# Mutations in an antibody Fv against an archaeal DUF1844 protein

Starting Fv: VH: QVQLQQWGAGLLKPSETLSLTCGVYGESLRGSRWSWVRQPPGKRLEWIGEIYHNGRTNYHPSLKSRVTISLDMSKNQFSLNLTSVTAADTAVYFCARLIVRNFFTLDPWGQGTLVTVSS VL: DIQMTQSPSFVSASVGDRVTITCRASQGINIFLAWYQQKPGKAPKLVIYAVAILHSGVPSRFSGSGSGTEFTLTISSLQPEDFATYYCQHYSNYPSFGQGTKLEIK

Target, a DUF1844 domain-containing protein from a Candidatus Bathyarchaeota archaeon: MSDPSGQPVELLQLDIEEILQFFISVTSTKSVLYLGANLTADQEPNKDLEKARISIDTTRMLVETLKPLISKEEAKQLNEVVSNLQLAYVKEAD

Predicted structure:
């Protein structure tokens, strides 16, 4: 269903490295949500460790694909994002 | 870690061309979009346009006919030219980095340059 | 174009108060909503992105919420350094900003 009044980002107009960065943001955010966090105070938690693992693994693969296309400084930051998600997963899986 | 510093002339006569430069320090221009934003006195922030490290540009439709944003990769700088200025172009001009992974937000910003167009 | 309207235009508050600032969009903007803090004579600083994610280094007293057309920024216990003007920003094809809310010391 299209909603022209609430126009989403035009993904097909992005270059592949920006698409990868956007997907990394989406999957890392989903990872945090599946680990039991809330984005807003009025949202109900959606903890699901199986989906957390899938979204964290997806984030890691997207980061590995993006690394050759970005600076070393940015790659380091993204590796830290992945590492932090993996550590949070282990903590919640206890 | 990433810092933006900007410079350029702050006083113009009507019909002149506004020209500002932003230097990017601490990281290369690669991987982000580089933006210009302005704020007329007492008014809201207004996005002007952006440039990618590969030279592609997007401009606000209301300014597209007058604006040019350019890169100098060897100096790690980008610049703004706005032609045919009028008093309506008086504002503080900021350069800023747009980050796609932060859901299309601006961080960091340059220090700002007040540009006044005299009558 | 999507119009962003902030309320209130001004907040007068004391240190320690809980303050809530609202941003309303003329149509739905999904999660592409951010908040910036700007002090006089300075550039804006990013506070929150994606509705509720705190930017690096932002104190935990700041929080964001909302969906669809109505979004809020909350400061749970106001500190002296929080007195500033706050802007919401959405993104569809380019960044677009609200008119601002000035938070002043009472």
């Amino acid at each position: 269903m299209s909603d022209p009044s609430g126009q989403p980002v035009e993904l097909l107009q992005l270059d592949i490295e920006e698409i990868l960065q956007f997907f990394i943001s989406v999957t890392s955010t989903k990872s945090v949500l599946y680990l039991g966090a809330n984005l807003t105070a009025d949202q109900e938690p959606n903890k699901d460790l199986e989906k957390a693992r899938i979204s964290i693994d997806t984030t890691r693969m997207l980061v590995e694909t993006l690394k050759p296309l970005i600076s070393k400084e940015e790659a380091k930051q993204l590796n830290e994002v992945v590492s932090n998600l993996q550590l949070a997963y282990v903590k919640e899986a206890d | 870690q990433v810092q933006l510093q900007q410079w350029g002339a702050g006083l113009l006569k009507p019909s002149e061309t506004l020209s500002l430069t932003c230097g990017v320090y601490g990281e290369s221009l690669r991987g982000s979009r580089w933006s210009w934003v302005r704020q007329p006195p007492g008014k809201r922030l207004e996005w002007i346009g952006e440039i990618y490290h590969n030279g592609r540009t997007n401009y606000h439709p209301s300014l597209k006919s007058r604006v040019t944003i350019s890169l100098d990769m060897s100096k790690n700088q980008f610049s703004l030219n706005l032609t045919s200025v009028t008093a309506a172009d008086t504002a503080v001009y900021f350069c800023a980095r747009l980050i796609v992974r932060n859901f299309f937000t601006l961080d960091p910003w340059g220090q700002g340059t007040l540009v006044t167009v005299s009558s | 174009d999507i119009q962003m309207t902030q309320s209130p235009s001004f907040v007068s508050a004391s240190v320690g108060d809980r303050v809530t600032i609202t941003c309303r969009a003329s149509q739905g903007i999904n999660i592409f909503l951010a908040w910036y803090q700007q002090k006089p004579g300075k550039a804006p600083k990013l506070v929150i992105y994606a509705v509720a994610i705190l930017h690096s280094g932002v104190p935990s007293r700041f929080s964001g919420s909302g969906s669809g057309t109505e979004f809020t920024l909350t400061i749970s216990s106001l500190q002296p350094e929080d007195f500033a003007t706050y802007y919401c920003q959405h993104y569809s094809n380019y960044p677009s900003f609200g008119q601002g809310t000035k938070l002043e010391i009472k």

The starting design lays its heavy-chain CDR3 across a target helix, with H:Val100, H:Phe103 and H:Phe104 gathered around Phe22. H:Arg33 pairs with Glu18 and H:Arg101 with Glu74, while H:Glu27 lies close to Glu73. The light chain meets loop residues Val9, Leu39 and Thr40.

All structures are modeled, so every effect on binding is a prediction rather than a measurement. H: and L: mark the binder's heavy and light chains, numbered sequentially, and unprefixed residues belong to the target. Each design is built on the best so far, called the parent.

Design 1. If the binder takes on H:V100N, H:F103L and L:I53L, its engagement with the target will likely be impaired. The parent's residues cover Glu18, Phe22, Ser25, Val26 and Leu39, but the variant has no reliable pose. A polar asparagine may suit Phe22 poorly, although no mutation is isolated.

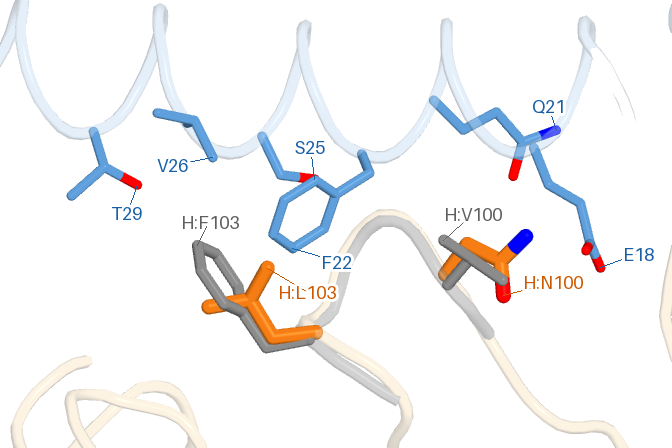
H:V100N and H:F103L laid onto the parent's pose near Glu18, Phe22 and Ser25, with old side chains gray, new ones orange and target residues blue. Here and below, any dashes link polar atoms that lie close in one sampled model; the text follows the consensus of the predictions, so the two can differ.

Design 2. The H:V100L variant and the parent are predicted to bind about equally. Leucine keeps valine's contacts with Glu18 and Phe22, suggesting room for a larger aliphatic group. The pose shifts: H:Arg30 gains a salt bridge to Glu17, while H:Phe103 leaves Phe22 and H:Phe104 leaves Val9. The parent stands.

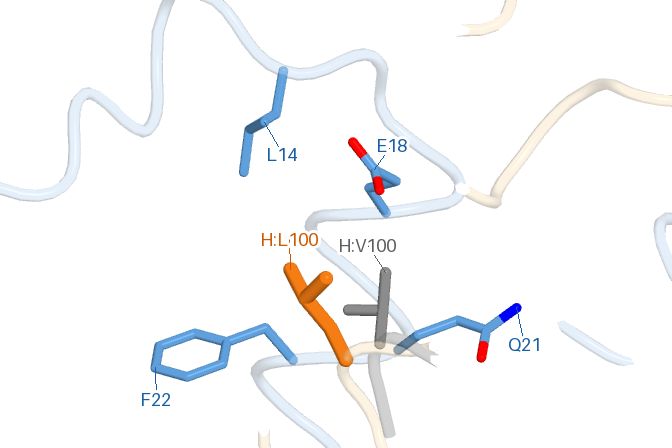
H:V100L beside Leu14, Glu18, Gln21 and Phe22.

Design 3. Under H:R56H, predicted binding is worse. This CDR2 arginine only grazes Gln13, yet the histidine variant cannot be placed with confidence. So small a contact does not explain the loss.

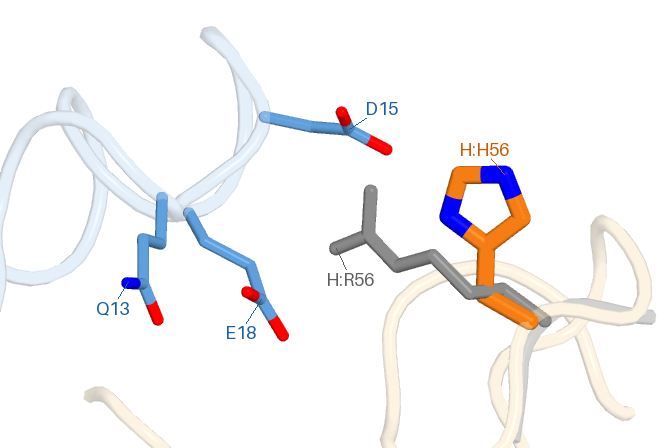
H:R56H laid onto the parent's pose near Gln13, Asp15 and Glu18.

Design 4. Given H:F104V, predicted binding drops. The phenylalanine spans a hydrophobic patch of Val9, Leu14 and Phe22, and no dependable pose emerges without it. Valine is probably too short to fill that space.

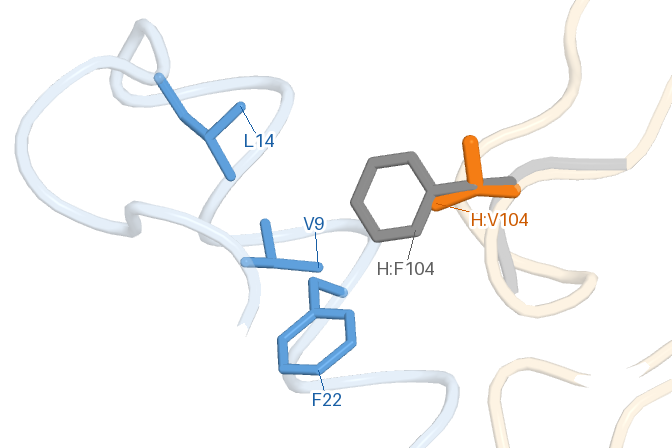
H:F104V laid onto the parent's pose near Val9, Leu14 and Phe22.

Design 5. Introducing H:V100I, H:R101L and H:F103L is expected to leave binding largely intact. In a shifted pose, H:Ile100 adds Gln21, and H:Leu101 trades the Glu74 salt bridge for contact with Ile24 and Leu78. H:Leu103 retains only Ser25. New nonpolar contacts may offset those lost, and the parent is kept.

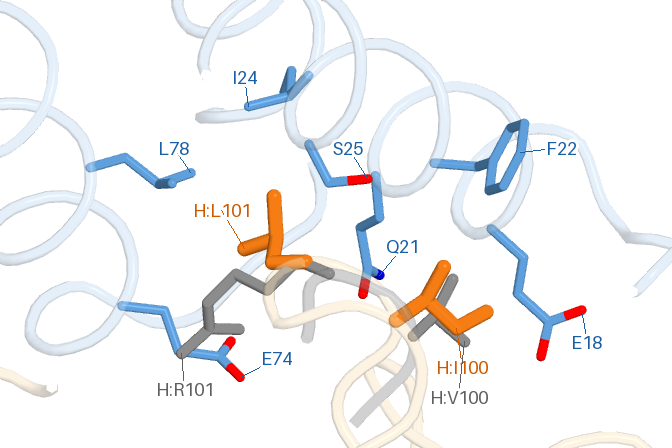
H:R101L and H:V100I among Gln21, Phe22, Ile24, Glu74 and Leu78.

Design 6. With H:R30P, H:R101W and H:F103Y, engagement will likely be enhanced. H:Pro30 gives up arginine's hydrogen bond to the Leu69 backbone and merely brushes Ile70. The pose moves, and H:Trp101 lies against Gln21, Gln77 and Leu78 instead of pairing with Glu74. H:Tyr103 hydrogen-bonds to Thr29 and the Ser25 backbone. Aromatics with polar groups plausibly suit this mixed surface, though their separate effects are unknown. This design becomes the parent.

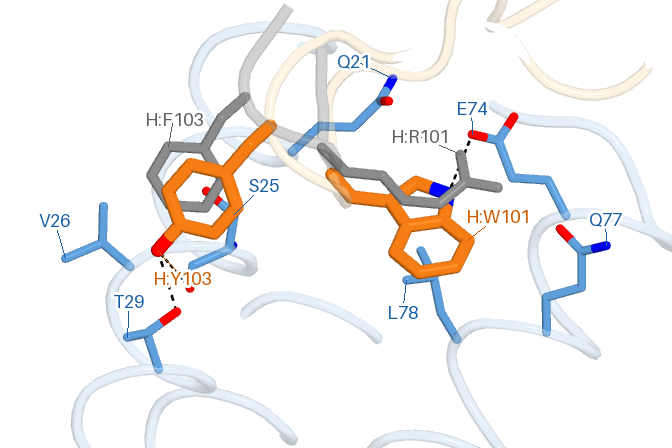
H:R101W and H:F103Y near Gln21, Ser25, Thr29, Gln77 and Leu78.

Design 7. Set against the parent, the H:Y52R variant is predicted to bind far more weakly. The CDR2 tyrosine has only marginal contact with Glu18 here. Arginine might complement that acid, but the complex has no trustworthy pose, and the contacts offer no reason.

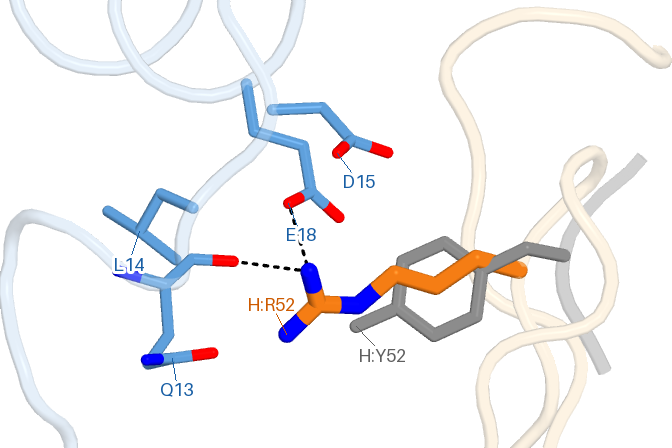
H:Y52R near Gln13, Leu14, Asp15 and Glu18.

Design 8. Under H:R56D, modeled binding is essentially unaffected. The faint contact with Gln13 disappears, and L:Gln27 picks up Ser5. Since charge reversal is tolerated on this parent, lost positive charge is a doubtful explanation for design 3. The mutation is not retained.

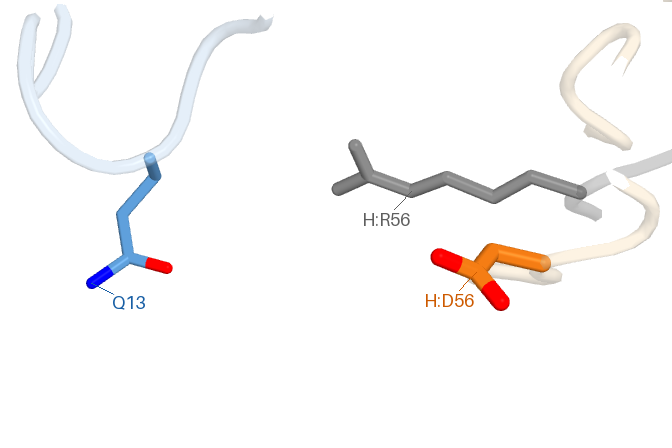
H:R56D near Gln13.

Design 9. Given H:G26P, computed binding stays about level. Neither residue at this CDR1 position holds a contact with the target. H:Pro30 gains Ser71 and H:Trp101 forms a backbone hydrogen bond to Ser25, without evident benefit. The parent is unchanged.

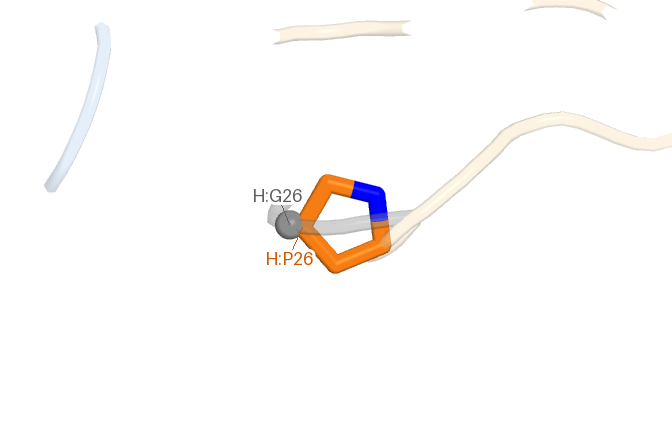
H:G26P, with no target residue close enough to draw.

Design 10. Introducing H:N102L is predicted to raise binding. Neither asparagine nor leucine makes lasting contact with the target, so the contacts do not explain the gain. An effect on the CDR3 loop between H:Trp101 and H:Tyr103 is possible. The mutation is carried forward.

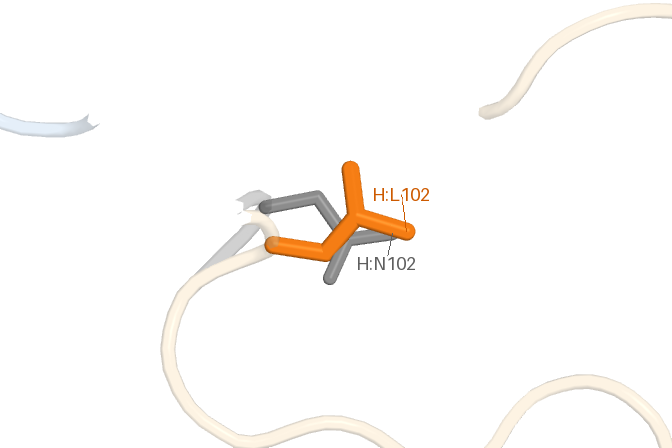
H:N102L, with no target residue in drawing range.

Design 11. If the binder takes on H:G31D, H:Y52D and L:S92D, engagement will likely be severely impaired. In the parent, the H:Gly31 backbone hydrogen-bonds to Gln21, H:Tyr52 skims Glu18, and L:Ser92 skims Gln7 and Val9. The variant finds no reliable pose. Repulsion from the acidic surface around Glu18 is plausible, but no single aspartate can be blamed.

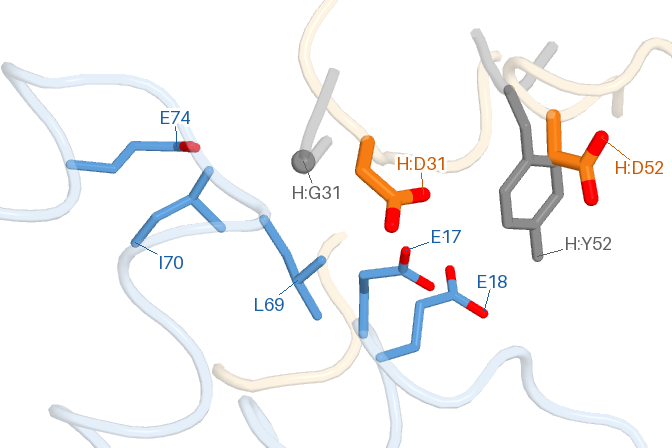
H:G31D and H:Y52D near Glu17, Glu18, Ile70 and Glu74.

Design 12. Compared with the parent, the H:I99L variant is predicted to bind more weakly. Isoleucine lightly touches Glu74, whereas leucine has no stable contact. The pose shifts, bringing H:Tyr103 onto Phe22 but taking H:Trp101 off Gln21 and H:Glu27 off Ser71. Isoleucine's branching may help shape CDR3.

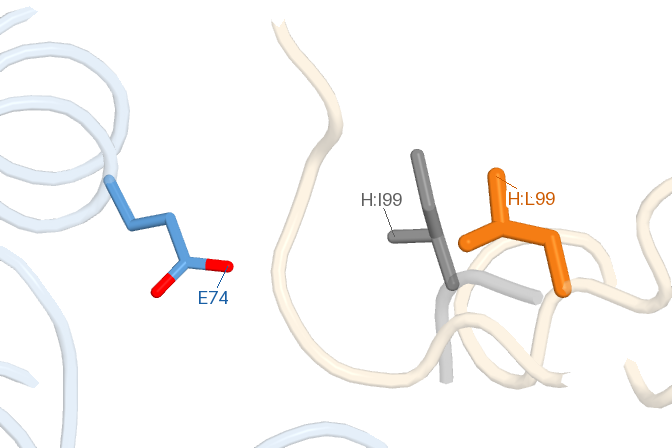
H:I99L near Glu74.

Design 13. Under H:E27Q, predicted binding is better. The CDR1 glutamate rests on Ser71 but sits near the like charge of Glu74. Glutamine keeps the Ser71 contact and hydrogen-bonds to Glu74, apparently replacing repulsion with attraction at little change in size. This design becomes the parent.

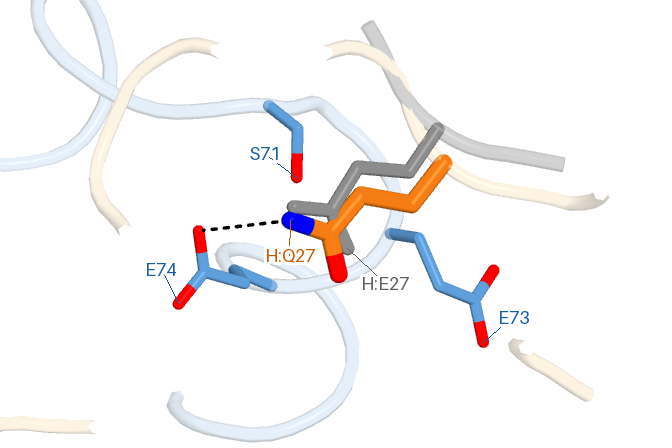
H:E27Q beside Ser71, Glu73 and Glu74.

Design 14. Given H:Y52R, H:N54S and L:F32L, predicted binding rises. Where tyrosine simply rested on Glu18, H:Arg52 forms salt bridges with Asp15 and Glu18. H:Arg56 also engages Asp15 and the Gln13 backbone. Position H:54 stays clear of the target, and L:Leu32 keeps Val9 but loses Phe22. The charge pairing looks favorable, yet H:Y52R alone fares badly in design 7, so its value seems to depend on the accompanying or intervening mutations. All three are carried forward.

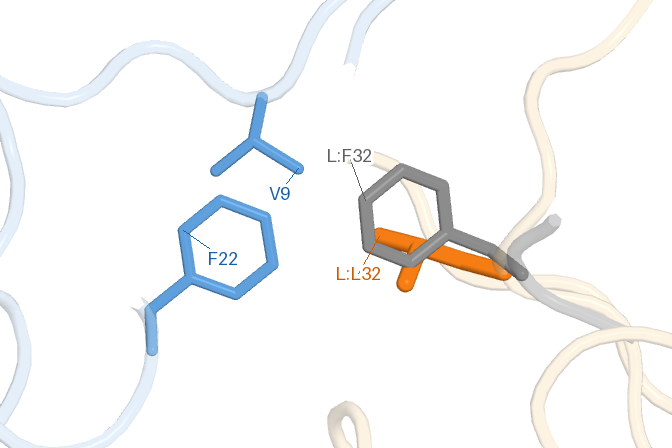
L:F32L beside Val9 and Phe22.

Design 15. Introducing L:G28S is expected to leave binding about the same. A glancing contact with Gln7 gives way to equally light ones with Ser5 and Gly6, and L:Leu32 loses Val9. This edge of the interface appears tolerant, and the parent stands.

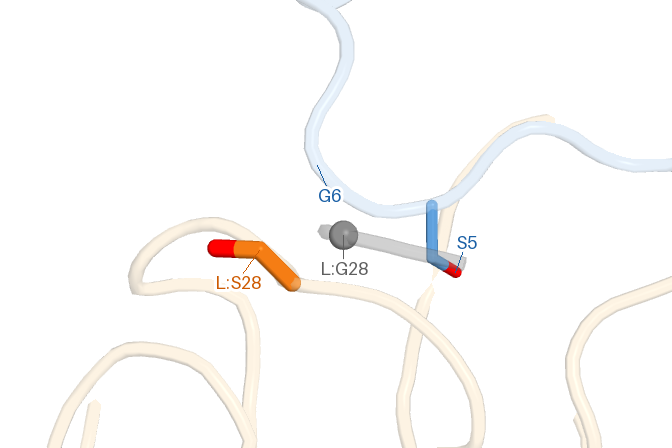
L:G28S near Ser5 and Gly6.

Design 16. If the binder takes on H:Y103W, engagement will likely be preserved. Tryptophan still covers Phe22, Ser25 and Val26 and hydrogen-bonds to Thr29, now also pressing against it. The Ser25 backbone bond is lost, as are the H:Arg52 bridge to Asp15 and the H:Phe104 contact with Leu14. The larger ring seems to fit without net benefit, so tyrosine stays.

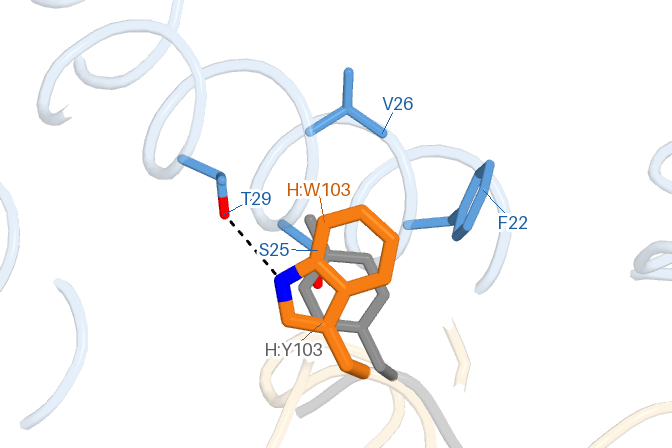
H:Y103W against Phe22, Ser25, Val26 and Thr29.

Design 17. Relative to the parent, the H:Q27E variant is predicted to bind far more weakly. Glutamate hydrogen-bonds to Ser71 and touches Glu73, but again puts negative charge beside Glu74. H:Pro30 loses its backbone bond with Ser71, and H:Tyr103 leaves Val26. This reversal of design 13 supports the inference that repulsion here is costly.

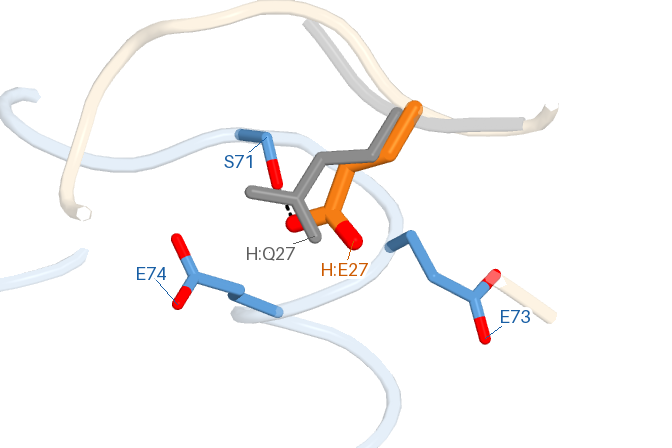
H:Q27E beside Ser71, Glu73 and Glu74.

The best overall is design 14, which has a confidently modeled interface and is predicted to bind far better than the start. It carries H:E27Q, H:R30P, H:Y52R, H:N54S, H:R101W, H:N102L, H:F103Y and L:F32L.

Final Fv: VH: QVQLQQWGAGLLKPSETLSLTCGVYGQSLPGSRWSWVRQPPGKRLEWIGEIRHSGRTNYHPSLKSRVTISLDMSKNQFSLNLTSVTAADTAVYFCARLIVWLYFTLDPWGQGTLVTVSS VL: DIQMTQSPSFVSASVGDRVTITCRASQGINILLAWYQQKPGKAPKLVIYAVAILHSGVPSRFSGSGSGTEFTLTISSLQPEDFATYYCQHYSNYPSFGQGTKLEIK

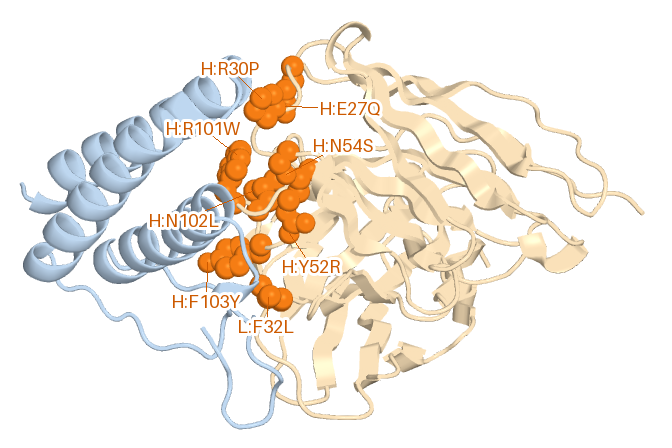
The final complex, with the target pale blue, the binder pale orange and side chains that differ from the start as orange spheres.

The predictions favor a hydrophobic CDR3 centered on the target's Phe22. They support an aliphatic residue at H:100 and phenylalanine at H:104 against Val9, Leu14 and Phe22. Tryptophan at H:101 covers Gln21, Gln77 and Leu78, while tyrosine or tryptophan at H:103 covers Ser25 and Val26 and hydrogen-bonds to Thr29. Isoleucine at H:99 and leucine at H:102 are preferred despite little direct contact.

Around this core, the models favor neutral glutamine at H:27 beside Glu74, and the best design faces Asp15 and Glu18 with arginines at H:33, H:52 and H:56. Arginine at H:52 is favored only together with that design's other mutations. The predictions argue against glutamate at H:27, histidine at H:56, shrinking H:104 to valine, and adding aspartates together at H:31, H:52 and L:92.